# Side-Chain Swaps in a Thioesterase Minibinder

The target was a thioesterase from Pseudomonadota.

Target sequence: MTPEQLQQYLYQHIPLSAAMQVSVTSLADDHVTLQAPLTPNINYHETVFGGSASTLAILSAWSLLNTRLHNADLDCTLVIQRNSMEYEKPITGEFTATAYIPITENWEKFLRTFARMGKARITVVSTLRLETDRVGLFQGEFVALQR

Starting binder sequence: DKELEQLLASVKGGSLESIYRTLWLQLGQYSSDLDRRLAKEMKKSGGNPKKVFKAQKKVVKELKDKKLKKLFKAFLKEGKKLADQ

Backbone model:
Amino acid sequence: MTPEQLQQYLYQHIPLSAAMQVSVTSLADDHVTLQAPLTPNINYHETVFGGSASTLAILSAWSLLNTRLHNADLDCTLVIQRNSMEYEKPITGEFTATAYIPITENWEKFLRTFARMGKARITVVSTLRLETDRVGLFQGEFVALQR
Amino acid sequence: DKELEQLLASVKGGSLESIYRTLWLQLGQYSSDLDRRLAKEMKKSGGNPKKVFKAQKKVVKELKDKKLKKLFKAFLKEGKKLADQ
């Protein structure tokens, strides 16, 4: 799957991502970086709406898991069960969310559990940045369900 | 051990840059202050791999979690050997 294919997939299946003008700036085995501009995501005083910030983080984490599961030829439903978002600084421009699986998680164990039980859980982290500066931190627990 | 092998397996290429980028991905979740120090060095040095790698070694020494510190120190040591060929 290419960055362009992932962007089209998001727009088709999650219309909000198109309204936010989400793009894929990096797509790799160990991370996904999504980017969004300020304008469609602006709040009253020219900073990013908190809901857009958390949504970009959720989308980045979902995209990472979806891409890895697709590359493993697994057909499953991904749902987020719980998450947290730390809003650390106002976001005053174009921003990114980079999702990765923390080293404390085990992807191979996740796959083995899914294969055996038809259900598995994994935590994904996403770091939000304005340029190089960290402006927020997301953590989400996702469930993969066979069917 | 397994976590170290997993980190080493995720390295893309054999440069110092590939080593510090691999670890930086994991480091940011543990301290916003340490992440900001690395971002500052990246800007100041113009992305010089040796300077950023050196700054990352200092940041790792300041981690409070002994288990993570040991893991990340080992990763940087083995990664440096890979980068030195």

Every structure and effect reported here came from computational prediction rather than measurement.

## The Y100–I103 segment and the R134 strand

The complex bearing L7M, in the binder's first helix, was predicted to be about as tight as that of the parent, the best design so far. Both side chains rested against target I103, so methionine apparently offered nothing extra. The starting sequence remained the parent.

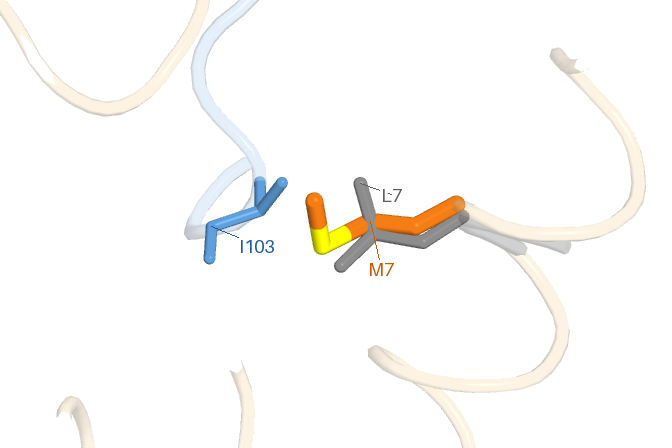
L7M beside target I103, with the old side chain gray, the new one orange and the target blue. Only one of the repeated predictions is pictured each time, with dashes for its possible hydrogen bonds; the text goes by what most predictions agree on, which may be fewer bonds.

Pairing E3L with L25K was predicted to be strongly unfavorable. Binder E3 had touched target I103, while L25 in helix 2 had nestled against target D30, H31 and Y100, its backbone hydrogen-bonding to Y100. The variant could not be placed reliably. Burying lysine's charge was a plausible cause, although neither swap was tested alone.

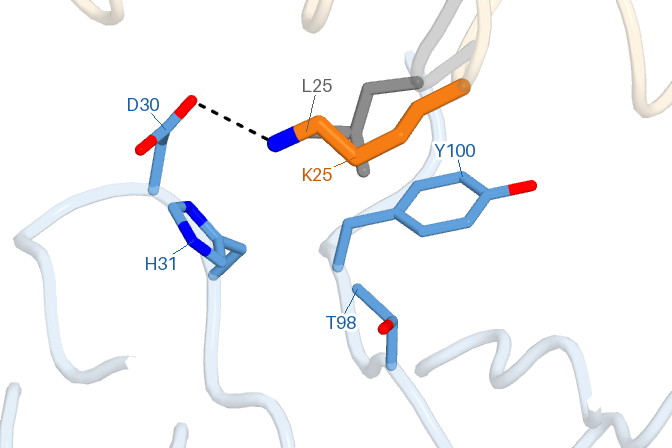
L25K with target D30, H31, T98 and Y100.

In predicted binding, the Q26W design was severely impaired. Glutamine had lain against target Y100, P102 and I103 and hydrogen-bonded to the backbone of I101 and I103. No dependable binding arrangement emerged with tryptophan, whose bulky ring probably could not replace the amide's bonds.

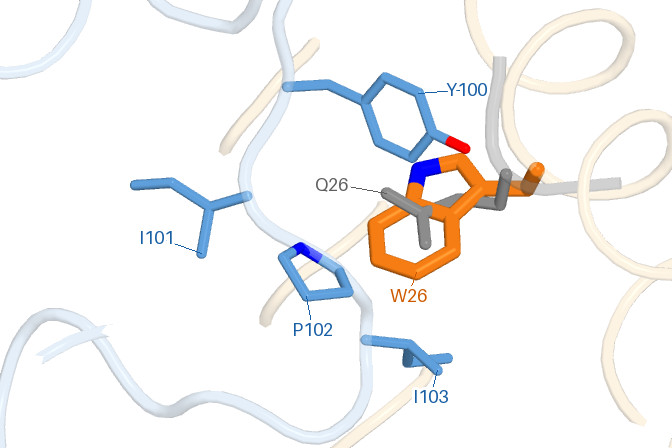
Q26W with target Y100, I101, P102 and I103.

For G28Y with K43R, the prediction was that binding deteriorated sharply. Binder G28 had made a backbone hydrogen bond to target R134, and binder K43 a salt bridge to target D133. The variant's placement was uncertain. Because K43R preserved the charge, crowding by tyrosine seemed the likelier cause.

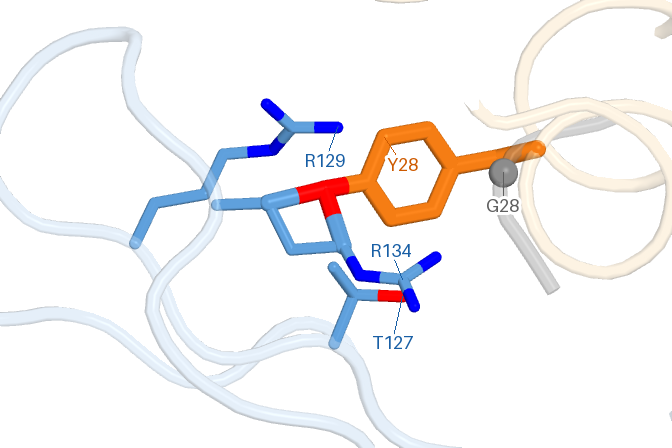
G28Y with target T127, R129 and R134.

## Helix 3 and its neighboring loops

Compared with the parent, S32E and R36E together produced equivalent modelled binding. Binder E32 pressed against the like-charged target E88, which serine had only grazed. Replacing binder R36 removed a salt bridge to E88, but also a positive charge near target K89, so the effects may have offset each other.

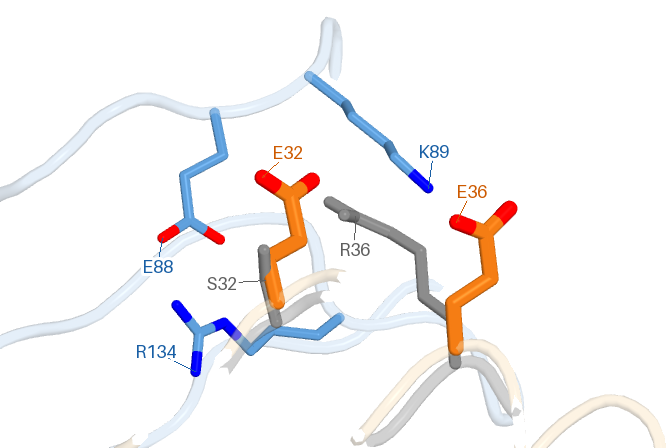
S32E and R36E with target E88, K89 and R134.

The loop swaps S31D and N48D made the binder inferior to the parent in predicted binding. Binder S31 had only brushed target R134, and neither N48 nor the new aspartates held a steady target contact. Binder E3 and Q6 lost contact with target I103, suggesting an indirect effect.

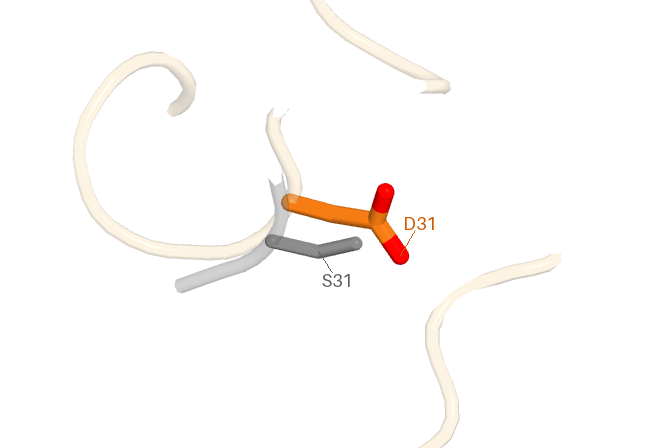
S31D, with no target residue close enough to draw.

The complex bearing R36S was modelled as about as tight as the parent's. Serine traded the salt bridge with target E88 for a hydrogen bond to the backbone of target R134. Elsewhere, binder Q6 gained hydrogen bonds and binder K12 lost its salt bridge to target D29. The arginine again appeared dispensable.

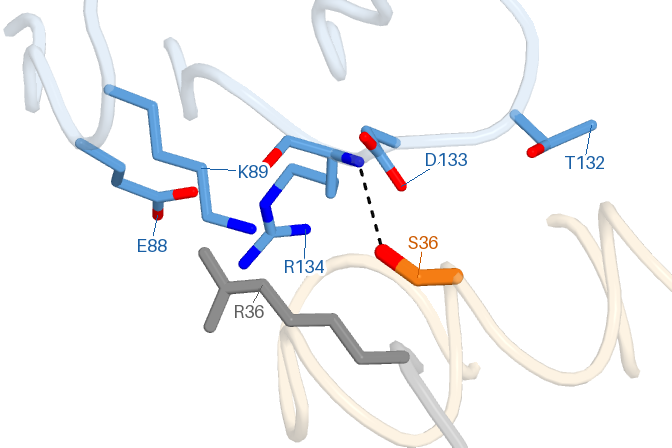
R36S with target E88, K89 and R134.

Combining A39G with M42V was predicted to be favorable, and this design became the parent. Alanine had leaned on target T132, whereas glycine formed a backbone hydrogen bond to it. Valine also met T132, where methionine had made no lasting contact, and binder W24 and L25 gained contacts with target R129 and T98, respectively. Losing a methyl group may have allowed a closer fit, but neither swap could be credited alone.

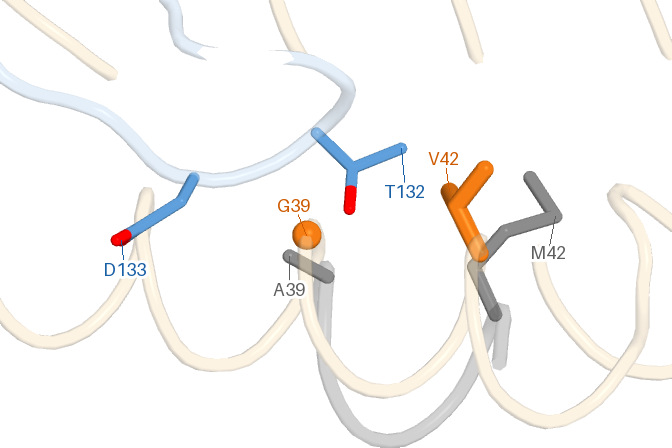
A39G and M42V with target T132 and D133.

## Helix 2 and the target's strands

In computed binding, the Q29Y design was improved, and it became the parent. Glutamine had touched only target P102. Tyrosine kept that contact, added target Y100, V125 and Q139, and hydrogen-bonded to Q139, while binder L71 reached target I103. The ring probably covered a partly hydrophobic patch that glutamine had left open.

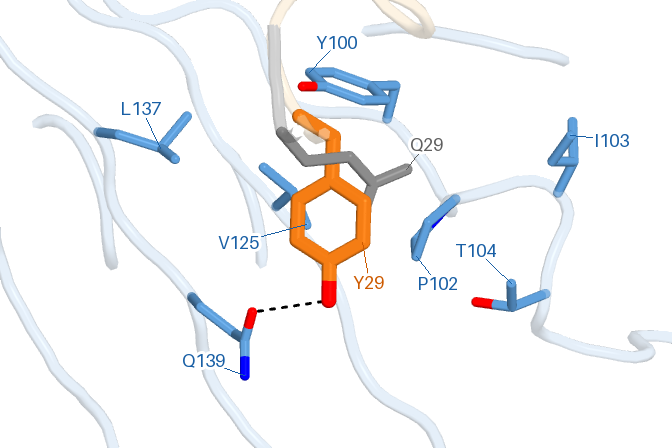
Q29Y with target Y100, P102, V125 and Q139.

The verdict on W24Y was that predicted binding deteriorated. Tryptophan had lain against target R129 and T132, but tyrosine scarcely reached R129. Binder L25 also lost target T98, and binder V42 lost target T132. The larger ring seemed necessary to span this surface.

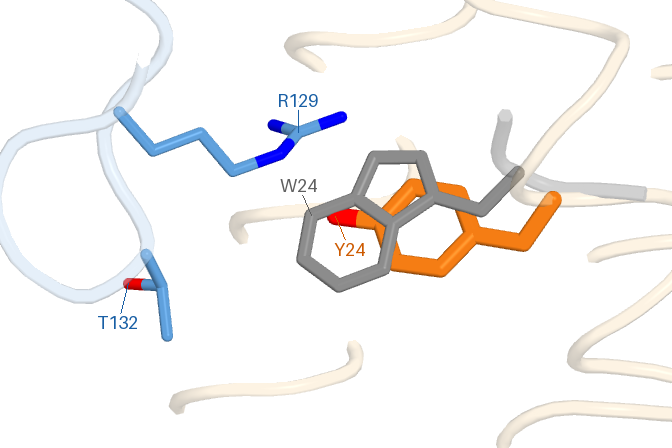
W24Y with target R129 and T132.

Relative to the parent, Q26N with V42A produced looser modelled binding. Asparagine, one methylene shorter than glutamine, lost the hydrogen bonds to the target backbone at I101 and I103, and alanine fell short of target T132. Either shortening could have been responsible.

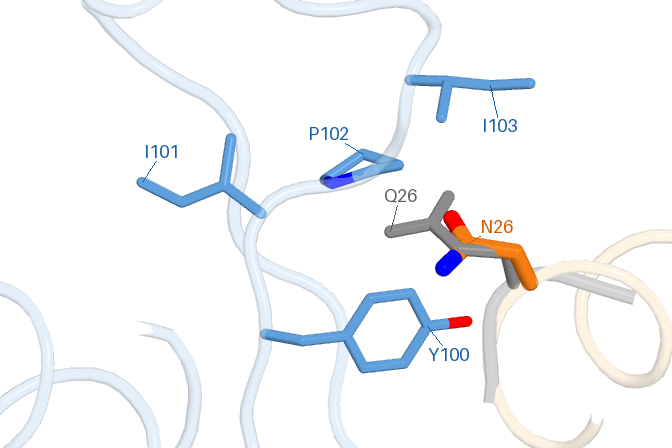
Q26N with target Y100, I101, P102 and I103.

Together, K12E and W24R were expected to make the binder inferior to the parent. Binder position 12 had no steady target contact before or after. At position 24, a positive charge replaced the ring beside target R129, and binder D35 lost its salt bridge to that arginine. Lost packing and repulsion were the likely explanation.

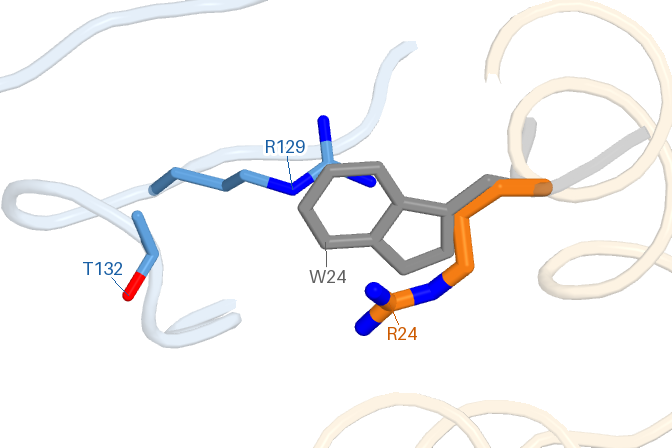
W24R with target R129 and T132.

## The charged edge and an outlying loop

The complex bearing S32D was predicted to differ little from the parent's. Serine had skimmed target R134, while aspartate sat near the like-charged target E88. As with glutamate earlier, the acid seemed tolerated, perhaps because water screened it.

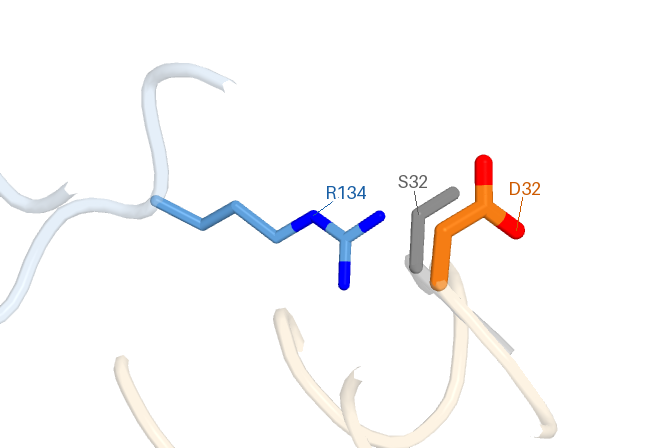
S32D with target R134.

N48D alone had essentially no predicted effect. Neither side chain engaged the target, although binder V42 lost contact with target T132. This pointed to S31D as the liability in the earlier pair, with the caveat that the parents differed.

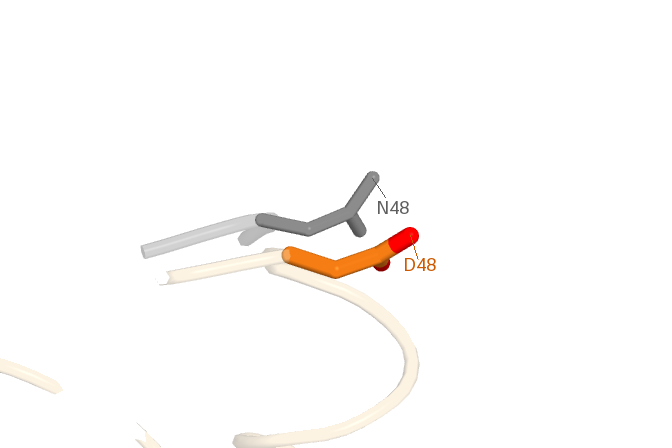
N48D, with no target residue close enough to draw.

## Around the I103 and T132 loops

In modelled binding, the Y29W design was essentially unchanged. Tryptophan kept tyrosine's packing partners and added target L137. The hydrogen bond to target Q139 gave way to one from the binder backbone to target Y100. Aromatic coverage therefore seemed more important than that particular bond, and the parent kept Y29.

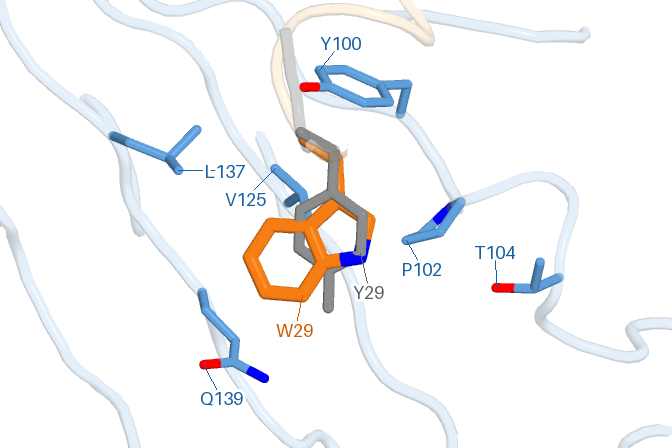
Y29W with target Y100, P102, V125, L137 and Q139.

For Y30T, the prediction was that binding held steady. This helix 2 tyrosine had only grazed target I103 and T104, so little was presumably lost when threonine made no lasting contact.

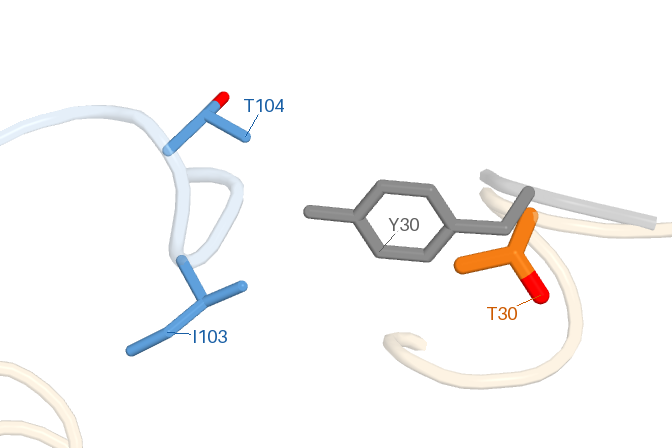
Y30T with target I103 and T104.

F72I in helix 5 produced looser predicted binding than the parent. Phenylalanine had rested on target I103, which isoleucine no longer reached. Binder D35 and R36 also lost salt bridges to target R134 and E88, respectively, suggesting that the ring helped seat the whole binder.

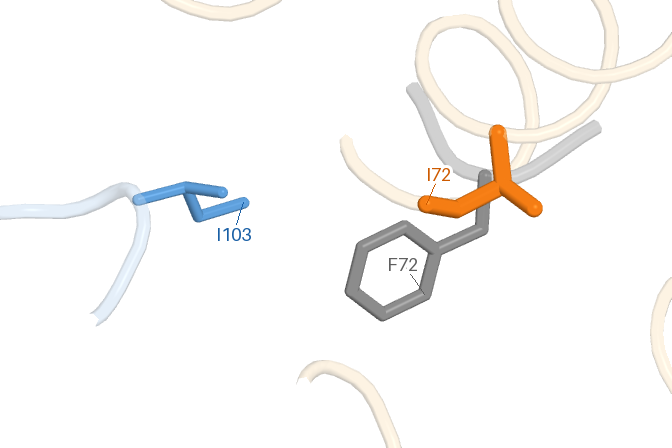
F72I with target I103.

G39Y made the binder far inferior to the parent in computed binding. In this parent, glycine had only brushed target T132. Tyrosine pressed against target T132 and D133, but binder W24 and V42 both lost T132. The ring probably wedged the surfaces apart despite making contacts of its own.

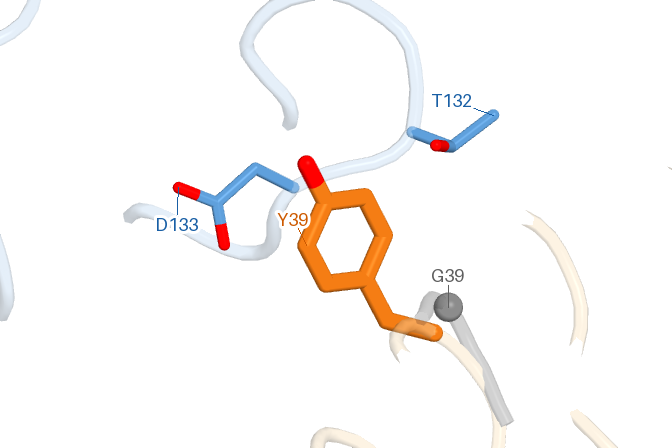
G39Y with target T132 and D133.

The complex bearing L71V was expected to be about as tight as the parent's. The shorter valine lost target I103, while binder Q6 gained a hydrogen bond to that residue's backbone and binder K2 met target N106. Leucine's contact was apparently minor or replaceable, and the parent was retained.

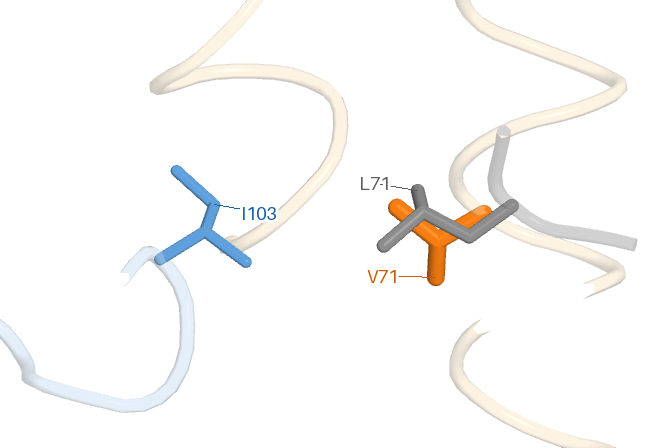
L71V with target I103.

## The whole interface

The best design carried Q29Y, A39G and M42V, and its predicted binding ranked far above that of the starting binder.

Final sequence: DKELEQLLASVKGGSLESIYRTLWLQLGYYSSDLDRRLGKEVKKSGGNPKKVFKAQKKVVKELKDKKLKKLFKAFLKEGKKLADQ

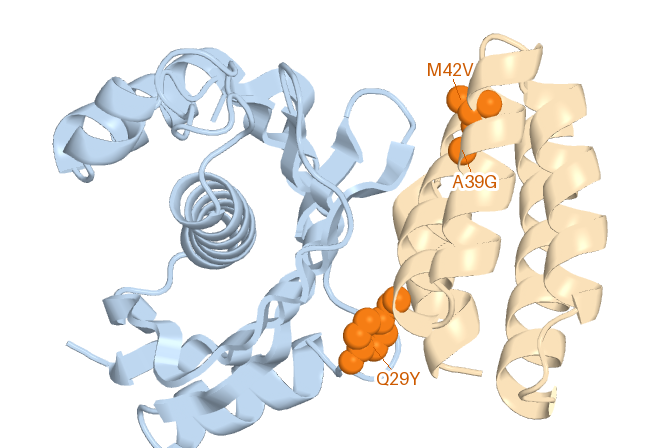
The final complex, with the target pale blue, the binder pale orange and side chains that differ from the start as orange spheres.

Around target Y100–I103, the predictions favored a binder with glutamine at 26 to bond to the target backbone, tyrosine or tryptophan at 29 to cover the adjoining strands, and phenylalanine at 72 against I103. Around target R129–R134, they favored tryptophan at binder position 24 and glycine at 39 paired with valine at 42. Keeping binder L25 hydrophobic and G28 small also looked advisable, though that evidence came from paired swaps. Binder D35 formed salt bridges with target R129 and R134 but was never varied.

Binder positions 7, 30, 32, 36, 48 and 71 tolerated the swaps tried. The predictions argued against bulky rings at 26 and 39, smaller side chains at 24 and 72 and, less certainly, bulk at 28, positive charge at 24 or 25, and aspartate at 31.